Q: What surface of the target does the binder cover?

A: The target is a PTS sugar transporter subunit IIA from Acholeplasmataceae. The binder, a nanobody, covers a patch of helices and loops where hydrophobic side chains lie among charged ones. Every structure and outcome here comes from prediction, and no affinity is measured.

Q: The target sequence is MNIFKETHIYLDLAIENKQALFNFIGDELKKLGRVTESKDFVRALNKRESEISTGIGDGLAIPHALDTSVLFPTVLYMRLKEPIAYEALDQKPVQEIFSIAMPNSYQKEHLEILSKIANLYLDDATKEALQAANTASKVYQLLSKTLK

The starting nanobody, numbered sequentially, is QVQLQESGGGLVMTGGSLRLSCAVSGRTPFLNEMAWFRQAPGKEREFVSGMNFLGLLTYSADSVKDRFTISRDKTKNTVYLQMNSLKPEDTAVYYCAAGRRLGPEIPTEPEDYAYWGQGTQVTVSS

Here is the predicted structure of the unmutated complex.
């Protein structure tokens, strides 16, 4: 089961705020058959977010959770039409989101994916190429090796 | 360019406490793996304690696990090392390190970390 597919990529997404983003994530994961209930995963996202902000800087957030509602490991990539307030660690708004949903037994894989995503943004060339990609196909081409 | 800056070192008596801080400065991306290492004169740099920030996971070397606690600032990409019950054997230069390696959950080898601070001296006197 592929954790990252071209259908997991959302560009030019209109989202009003952080909670609306989390609700969108839950609804899309449910639509994709990846979680049992949208609201259960949203609750897990909020619980994780309350520990430490997942807005890690430079406009990037990685809302993520392990939860019993997750049926299959899943990564989503979202680029917002306009940045939103997120209470990110650098106090800047967020416009790019990787969201990670993992079954509870996947802690090691969860940590590996988190590290891969955080490390992508250490390389300016990779970050710029991703941000310049305007189609789901191009974004998928850039990310599929890293997230496989 | 990632720049790490340690602070909080100094002279302390045996049994005392110090708290070290490691701040990330400059226009730097978030660093998910961060750790403390130390180096006493004539010895190799050794792992003290490390953290996977997003995974909310910490690990400390056996020699310090009951006395040293790694933690982080809730709102900043800043890592702390709380050192209690200090012994003369803890005397060393303490280095903050940040990872780029996609290895184990908390890497413990110096080669696993790409970025290093200049170090802060901790001296424990009897």
């Amino acid at each position: 089961m592929n954790i990252f597919k071209e259908t997991h990529i959302y560009l030019d997404l209109a989202i009003e705020n952080k909670q609306a983003l989390f609700n969108f994530i839950g609804d899309e994961l449910k639509k994709l058959g990846r979680v049992t209930e949208s609201k259960d995963f949203v609750r897990a996202l909020n619980k994780r977010e309350s520990e430490i902000s997942t807005g890690i800087g430079d406009g990037l957030a990685i809302p993520h959770a392990l939860d019993t509602s997750v049926l299959f490991p899943t990564v989503l990539y979202m680029r917002l039409k306009e940045p939103i307030a997120y209470e990110a660690l650098d106090q800047k708004p967020v416009q790019e989101i990787f969201s990670i949903a993992m079954p509870n037994s996947y802690q090691k894989e969860h940590l590996e994916i988190l590290s891969k995503i955080a490390n992508l943004y250490l390389d300016d060339a990779t970050k710029e190429a991703l941000q310049a990609a305007n189609t789901a196909s191009k974004v998928y081409q850039l990310l599929s090796k890293t997230l496989k | 360019q990632v720049q790490l800056q340690e602070s909080g070192g100094g002279l302390v008596m045996t049994g005392g406490s110090l708290r070290l801080s490691c701040a990330v400065s400059g226009r730097t991306p978030f660093l998910n793996e961060m750790a403390w290492f130390r180096q006493a004169p004539g010895k190799e740099r050794e792992f003290v304690s490390g953290m996977n920030f997003l995974g909310l996971l910490t690990y400390s070397a056996d020699s310090v696990k009951d006395r040293f606690t790694i933690s982080r600032d809730k709102t900043k990409n800043t890592v702390y090392l709380q050192m209690n019950s200090l012994k003369p054997e803890d005397t060393a230069v303490y280095y903050c390190a940040a990872g780029r390696r996609l290895g184990p959950e908390i890497p413990t080898e110096p080669e696993d970390y790409a970025y290093w601070g200049q170090g802060t001296q901790v001296t424990v006197s009897s």

The first step mutates the binder's CDR2. Would Asn52Gln loosen its grip?

A: No, the predicted grip tightens, making this the running best. Asn52 grazes target Leu111 and Ser115, the longer glutamine only Leu111. The pose shifts, and binder Pro29 and Phe53 lose contact with target Leu122 and Leu89, respectively. These contacts don't explain the gain.

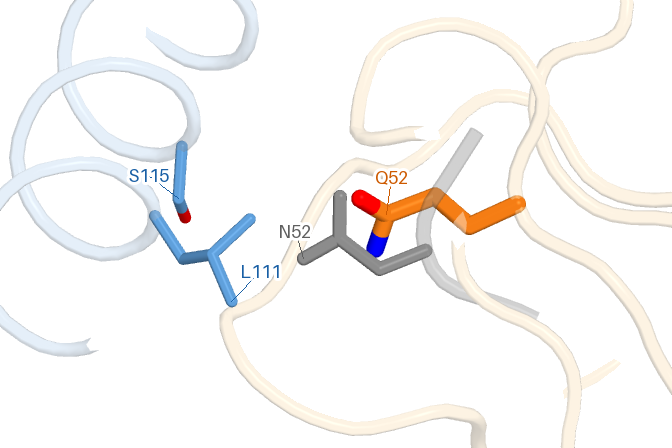
Asn52Gln beside target Leu111 and Ser115, with the old side chain gray, the new one orange and target residues blue. Throughout, dashed lines are the polar contacts of just the one model drawn; the discussion ignores those that don't recur across predictions.

Q: Does Pro104Leu, in CDR3, improve binding?

A: Yes, predicted binding goes up, and the mutation stays. Proline only skims target Leu111, Glu112 and Ser115. Leucine settles against Leu111 and Glu112, probably burying more hydrophobic surface on that helix.

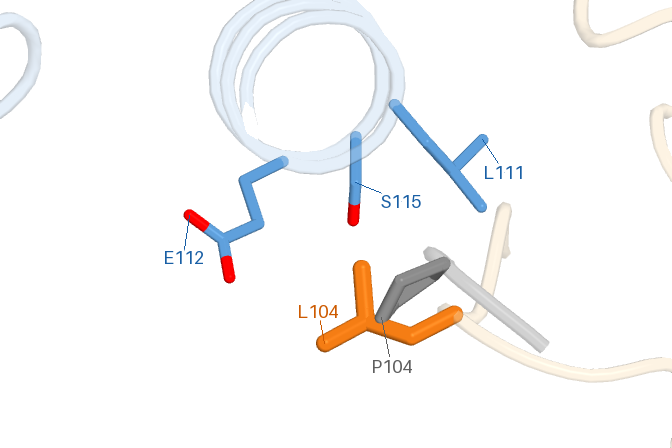
Pro104Leu with target Leu111, Glu112 and Ser115.

Q: Should we expect improvement from Leu54Trp in CDR2?

A: No, expect a decline, so leucine stays. It lies against target Ile56, His64 and Leu114, and its backbone hydrogen-bonds to Arg48 and His64. Tryptophan also reaches target Ile52 and Ile62 but forfeits those bonds, while binder Leu56 leaves target Arg48 and Glu51. The bulky ring may displace the loop.

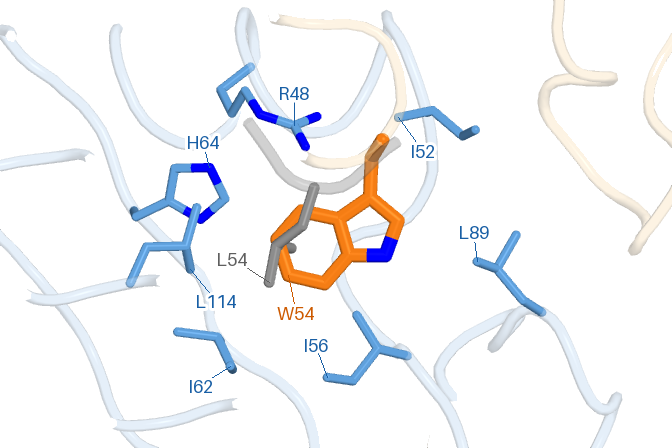
Leu54Trp among target Arg48, Ile56, His64 and Leu114.

Q: Is binding better after Leu56Met, also in CDR2?

A: No, it is predicted to be worse, and the mutation is dropped. Both side chains rest on target Arg48 and Glu51, so the contacts give no reason. Flexible methionine may cost more to hold still.

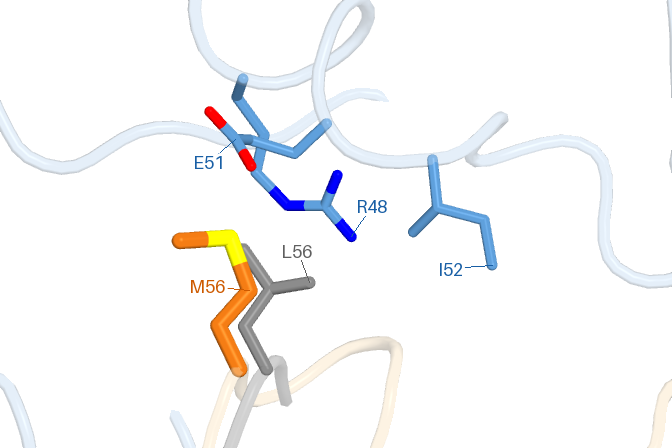
Leu56Met with target Arg48, Glu51 and Ile52.

Q: Would Leu104Ile weaken the grip?

A: No, the modelled grip stays about the same, and leucine remains. Both isomers cover target Leu111 and Glu112, suggesting that either branching pattern fits, though binder Arg101 loses touch with target Asn119.

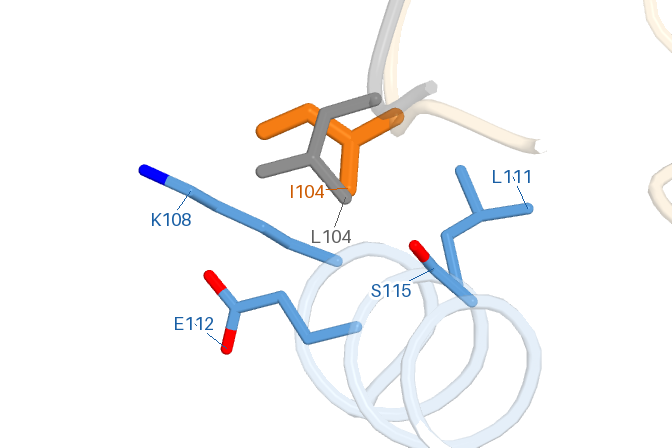
Leu104Ile with target Leu111 and Glu112.

Q: Does Phe30Ser, in CDR1, help?

A: No, predicted binding is far worse, so phenylalanine stays. Its ring sits on target Ile56 and Leu89, whereas the serine variant cannot be placed reliably on the target. A small polar group probably cannot replace this hydrophobic anchor.

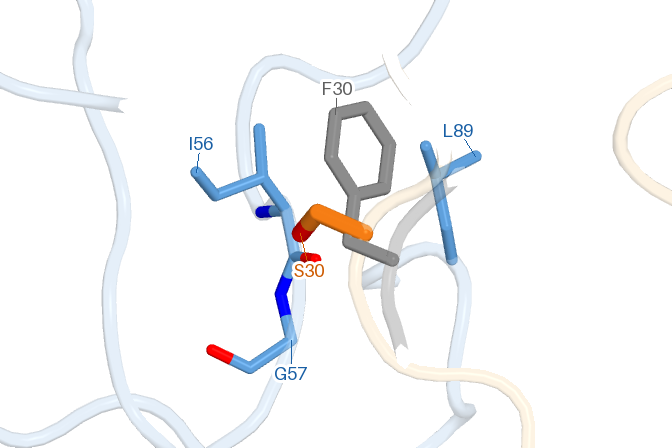
Phe30Ser, laid onto the earlier pose, with target Ile56, Gly57 and Leu89.

Q: If we introduce Gly103Ser in CDR3, should the binder improve?

A: Yes, improvement is expected, and this becomes the running best. Either residue just brushes target Leu111. Elsewhere, binder Leu54 meets target Thr54, and binder Arg27 is no longer near the like-charged target Lys92, so the benefit may be indirect.

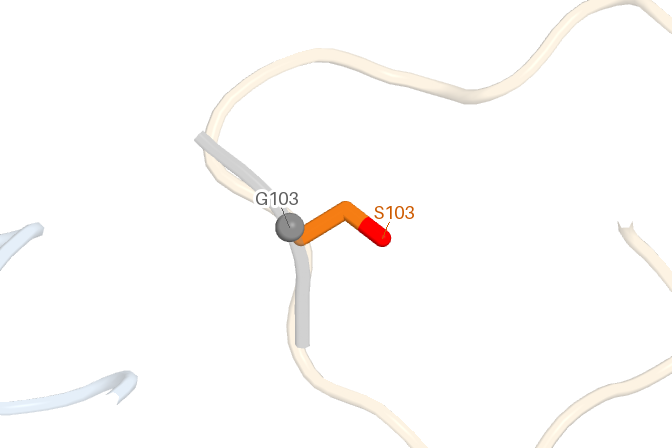
Gly103Ser, with no target residue close enough to draw.

Q: Is binding better after Pro29Ala in CDR1, or not?

A: Predicted to be better, and it carries forward. Proline has no lasting contact by now, while alanine nestles against target Gly57 and Asp90. Binder Phe30 leaves target Leu89, gaining Gly57, Asp58 and a backbone-to-backbone hydrogen bond with Ile56. Removing proline's rigid ring plausibly lets the loops fit together.

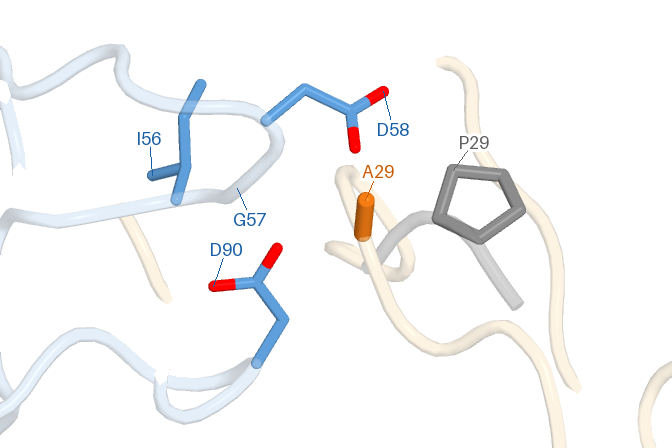
Pro29Ala with target Ile56, Gly57, Asp58 and Asp90.

Q: Would reverting with Ser103Gly cost any grip?

A: No, the computed grip is about the same, and serine remains. A faint touch on target Leu111 gives way to one on Ser115, and binder Leu102 regains target Leu114. Serine's earlier advantage seems to depend on context.

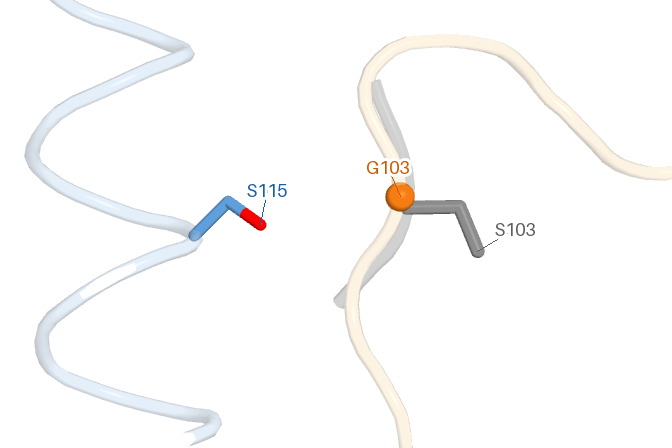
Ser103Gly with target Ser115.

Q: Does Thr58Ile, in CDR2, strengthen binding?

A: No, predicted binding hardly changes, so threonine stays. Neither residue keeps contact with the target, leaving the added hydrophobic surface with no apparent partner.

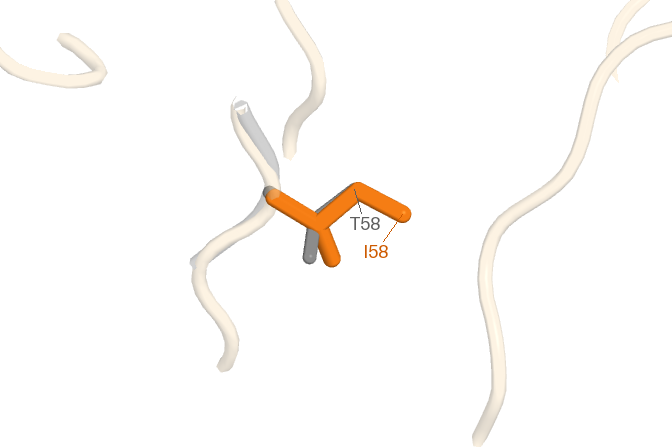
Thr58Ile, with no target residue close enough to draw.

Q: Should Asn32Leu, in CDR1, improve the binder?

A: No, expect a large decline, and the running best stands. Asparagine grazes target Ile56, while leucine finds no steady partner. Binder Ala29, Leu54 and Leu57 lose target Asp90, Thr54 and Leu111, respectively, and framework Lys74 meets target Glu51. The binder appears to sit differently.

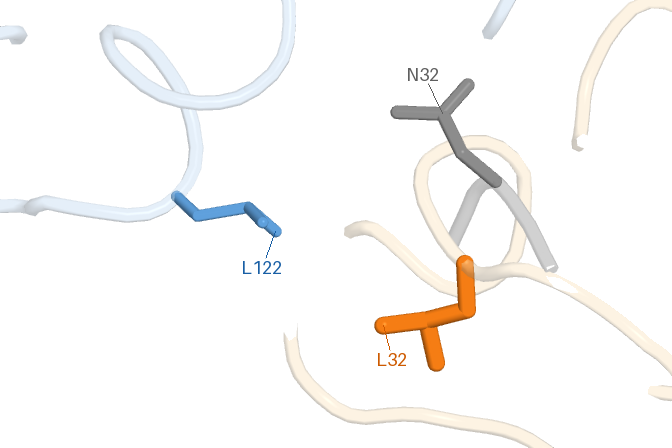
Asn32Leu near target Leu122, with the old binder laid onto the new pose.

Q: Is binding better after Thr28His, also in CDR1?

A: No, the prediction is worse, so threonine stays. It lightly touches target Leu89 and Asp90, and histidine holds neither. Framework Arg72 gains a salt bridge to target Glu51, but binder Ala29 leaves target Asp90 and binder Leu54 loses its hydrogen bond to target His64. Those losses may outweigh the gains.

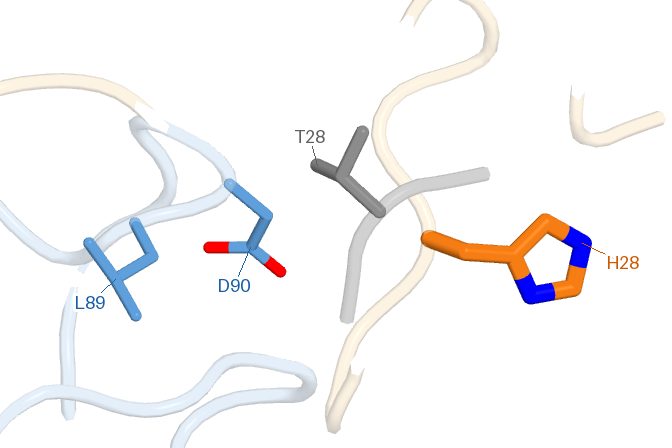
Thr28His with target Leu89 and Asp90.

Q: Would Leu56Phe loosen the grip?

A: Yes, the predicted grip loosens, and leucine stays. It spans target Arg48, Glu51 and Ile52, whereas phenylalanine misses Arg48. Despite gains elsewhere, binder Leu54 stops nestling against target Thr54 and His64. With methionine also worse, leucine's compact, branched shape seems to suit this spot.

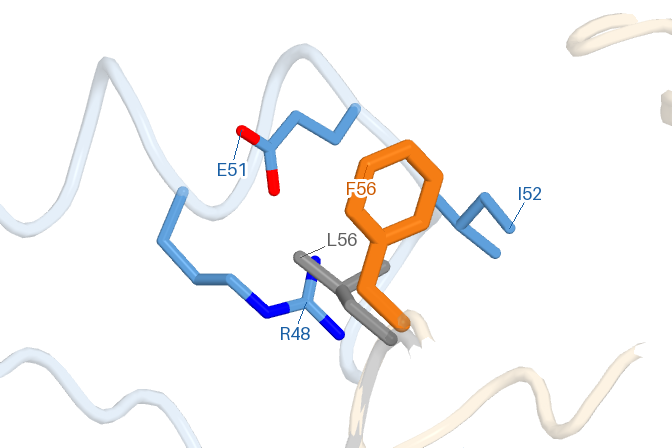
Leu56Phe with target Arg48, Glu51 and Ile52.

Q: Does Phe30Trp make it bind better?

A: No, modelled binding is worse, and phenylalanine remains. Both rings contact target Ile56, Gly57, Asp58, Leu60, Tyr121 and Leu122, and the backbone bond holds. Tryptophan even adds Ala118 and a hydrogen bond to Asp58. The contacts don't account for the decline, though crowding might.

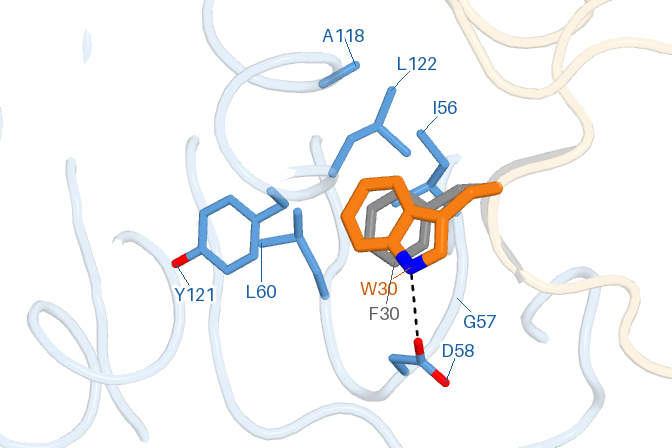
Phe30Trp among target Ile56, Asp58, Ala118, Tyr121 and Leu122.

Q: Should we expect a gain from Leu57Gln in CDR2?

A: No, expect a decline, so it is set aside. Both residues lie against target Leu111, but a polar amide is probably a poorer partner for that hydrocarbon side chain. A new hydrogen bond from binder Thr28 to the backbone of target Leu89 doesn't compensate.

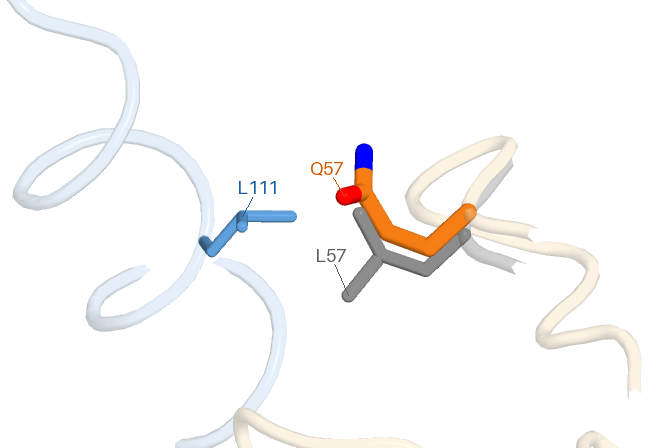
Leu57Gln with target Leu111.

Q: Is binding better after Arg27Thr/Ser103Arg/Leu104Phe, across CDR1 and CDR3?

A: No, it is predicted to be worse, and none is kept. Threonine loses Arg27's salt bridge to target Asp58, though it also removes a like-charge approach to Lys127. Arg103 grazes target Ser115 instead of Leu111, and Phe104 covers Leu111 and Glu112 as leucine does. The lost bridge may matter, but no mutation can be blamed individually.

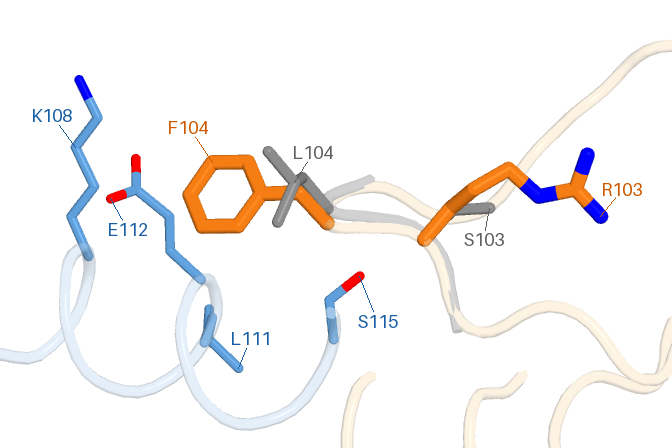
Leu104Phe and Ser103Arg with target Leu111, Glu112 and Ser115.

Q: Would Asn32Leu/Glu33Val/Gly55Ala, across CDR1 and CDR2, weaken the grip?

A: No, the predicted grip tightens, giving a new running best. Leu32 now rests firmly on target Ile56, which binder Leu54 gives up. Neither Glu33 nor Val33 holds a contact, and Ala55, like glycine, skims target Leu111 and Leu114. Since Asn32Leu alone fares far worse, one or both companions apparently help accommodate it, but their contributions cannot be separated.

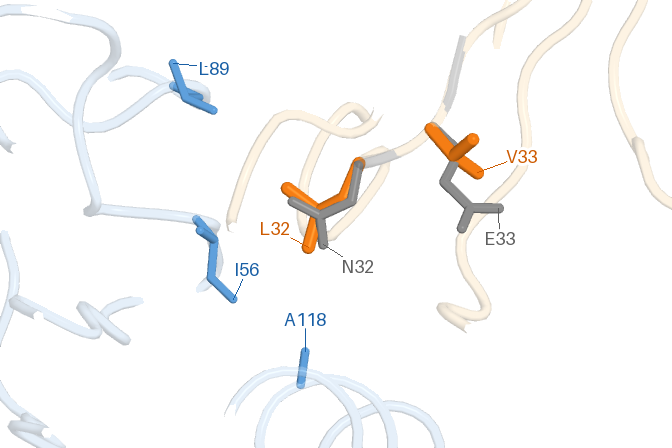
Asn32Leu and Glu33Val with target Ile56, Leu89 and Ala118.

Q: Which design is best overall?

A: That last one, carrying Pro29Ala/Asn32Leu/Glu33Val/Asn52Gln/Gly55Ala/Gly103Ser/Pro104Leu. It is predicted to bind far better than the start, with a confidently modelled interface.

Its sequence is QVQLQESGGGLVMTGGSLRLSCAVSGRTAFLLVMAWFRQAPGKEREFVSGMQFLALLTYSADSVKDRFTISRDKTKNTVYLQMNSLKPEDTAVYYCAAGRRLSLEIPTEPEDYAYWGQGTQVTVSS

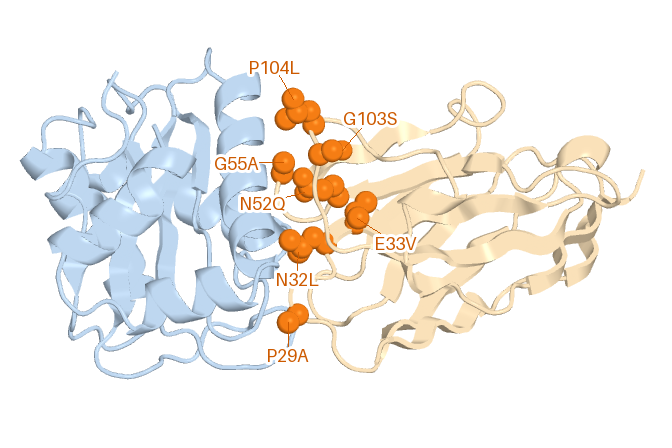
The final complex, with the target pale blue, the binder pale orange and side chains that differ from the start as orange spheres.

Q: What does this target want from a binder?

A: The predictions favor well-fitted hydrophobic side chains supported by backbone hydrogen bonds. In CDR1, that means phenylalanine at 30, between the target's Ile56 loop and Tyr121 and Leu122, with a small alanine at 29. Arg27 supplies a salt bridge to target Asp58.

In CDR2 they favor leucines: at 54 against target Ile62, His64 and Leu114, with backbone bonds to Arg48 and His64; at 56 over target Arg48, Glu51 and Ile52; and at 57 on target Leu111. In CDR3, leucine or isoleucine at 104 covers target Leu111 and Glu112, while Leu102 lies along the same helix.

They disfavor serine or tryptophan at binder position 30, tryptophan at 54, methionine or phenylalanine at 56, glutamine at 57 and histidine at 28. Leucine at 32 is favored only in the company of Val33 and Ala55, and extra bulk or extra contacts alone do not ensure better predicted binding.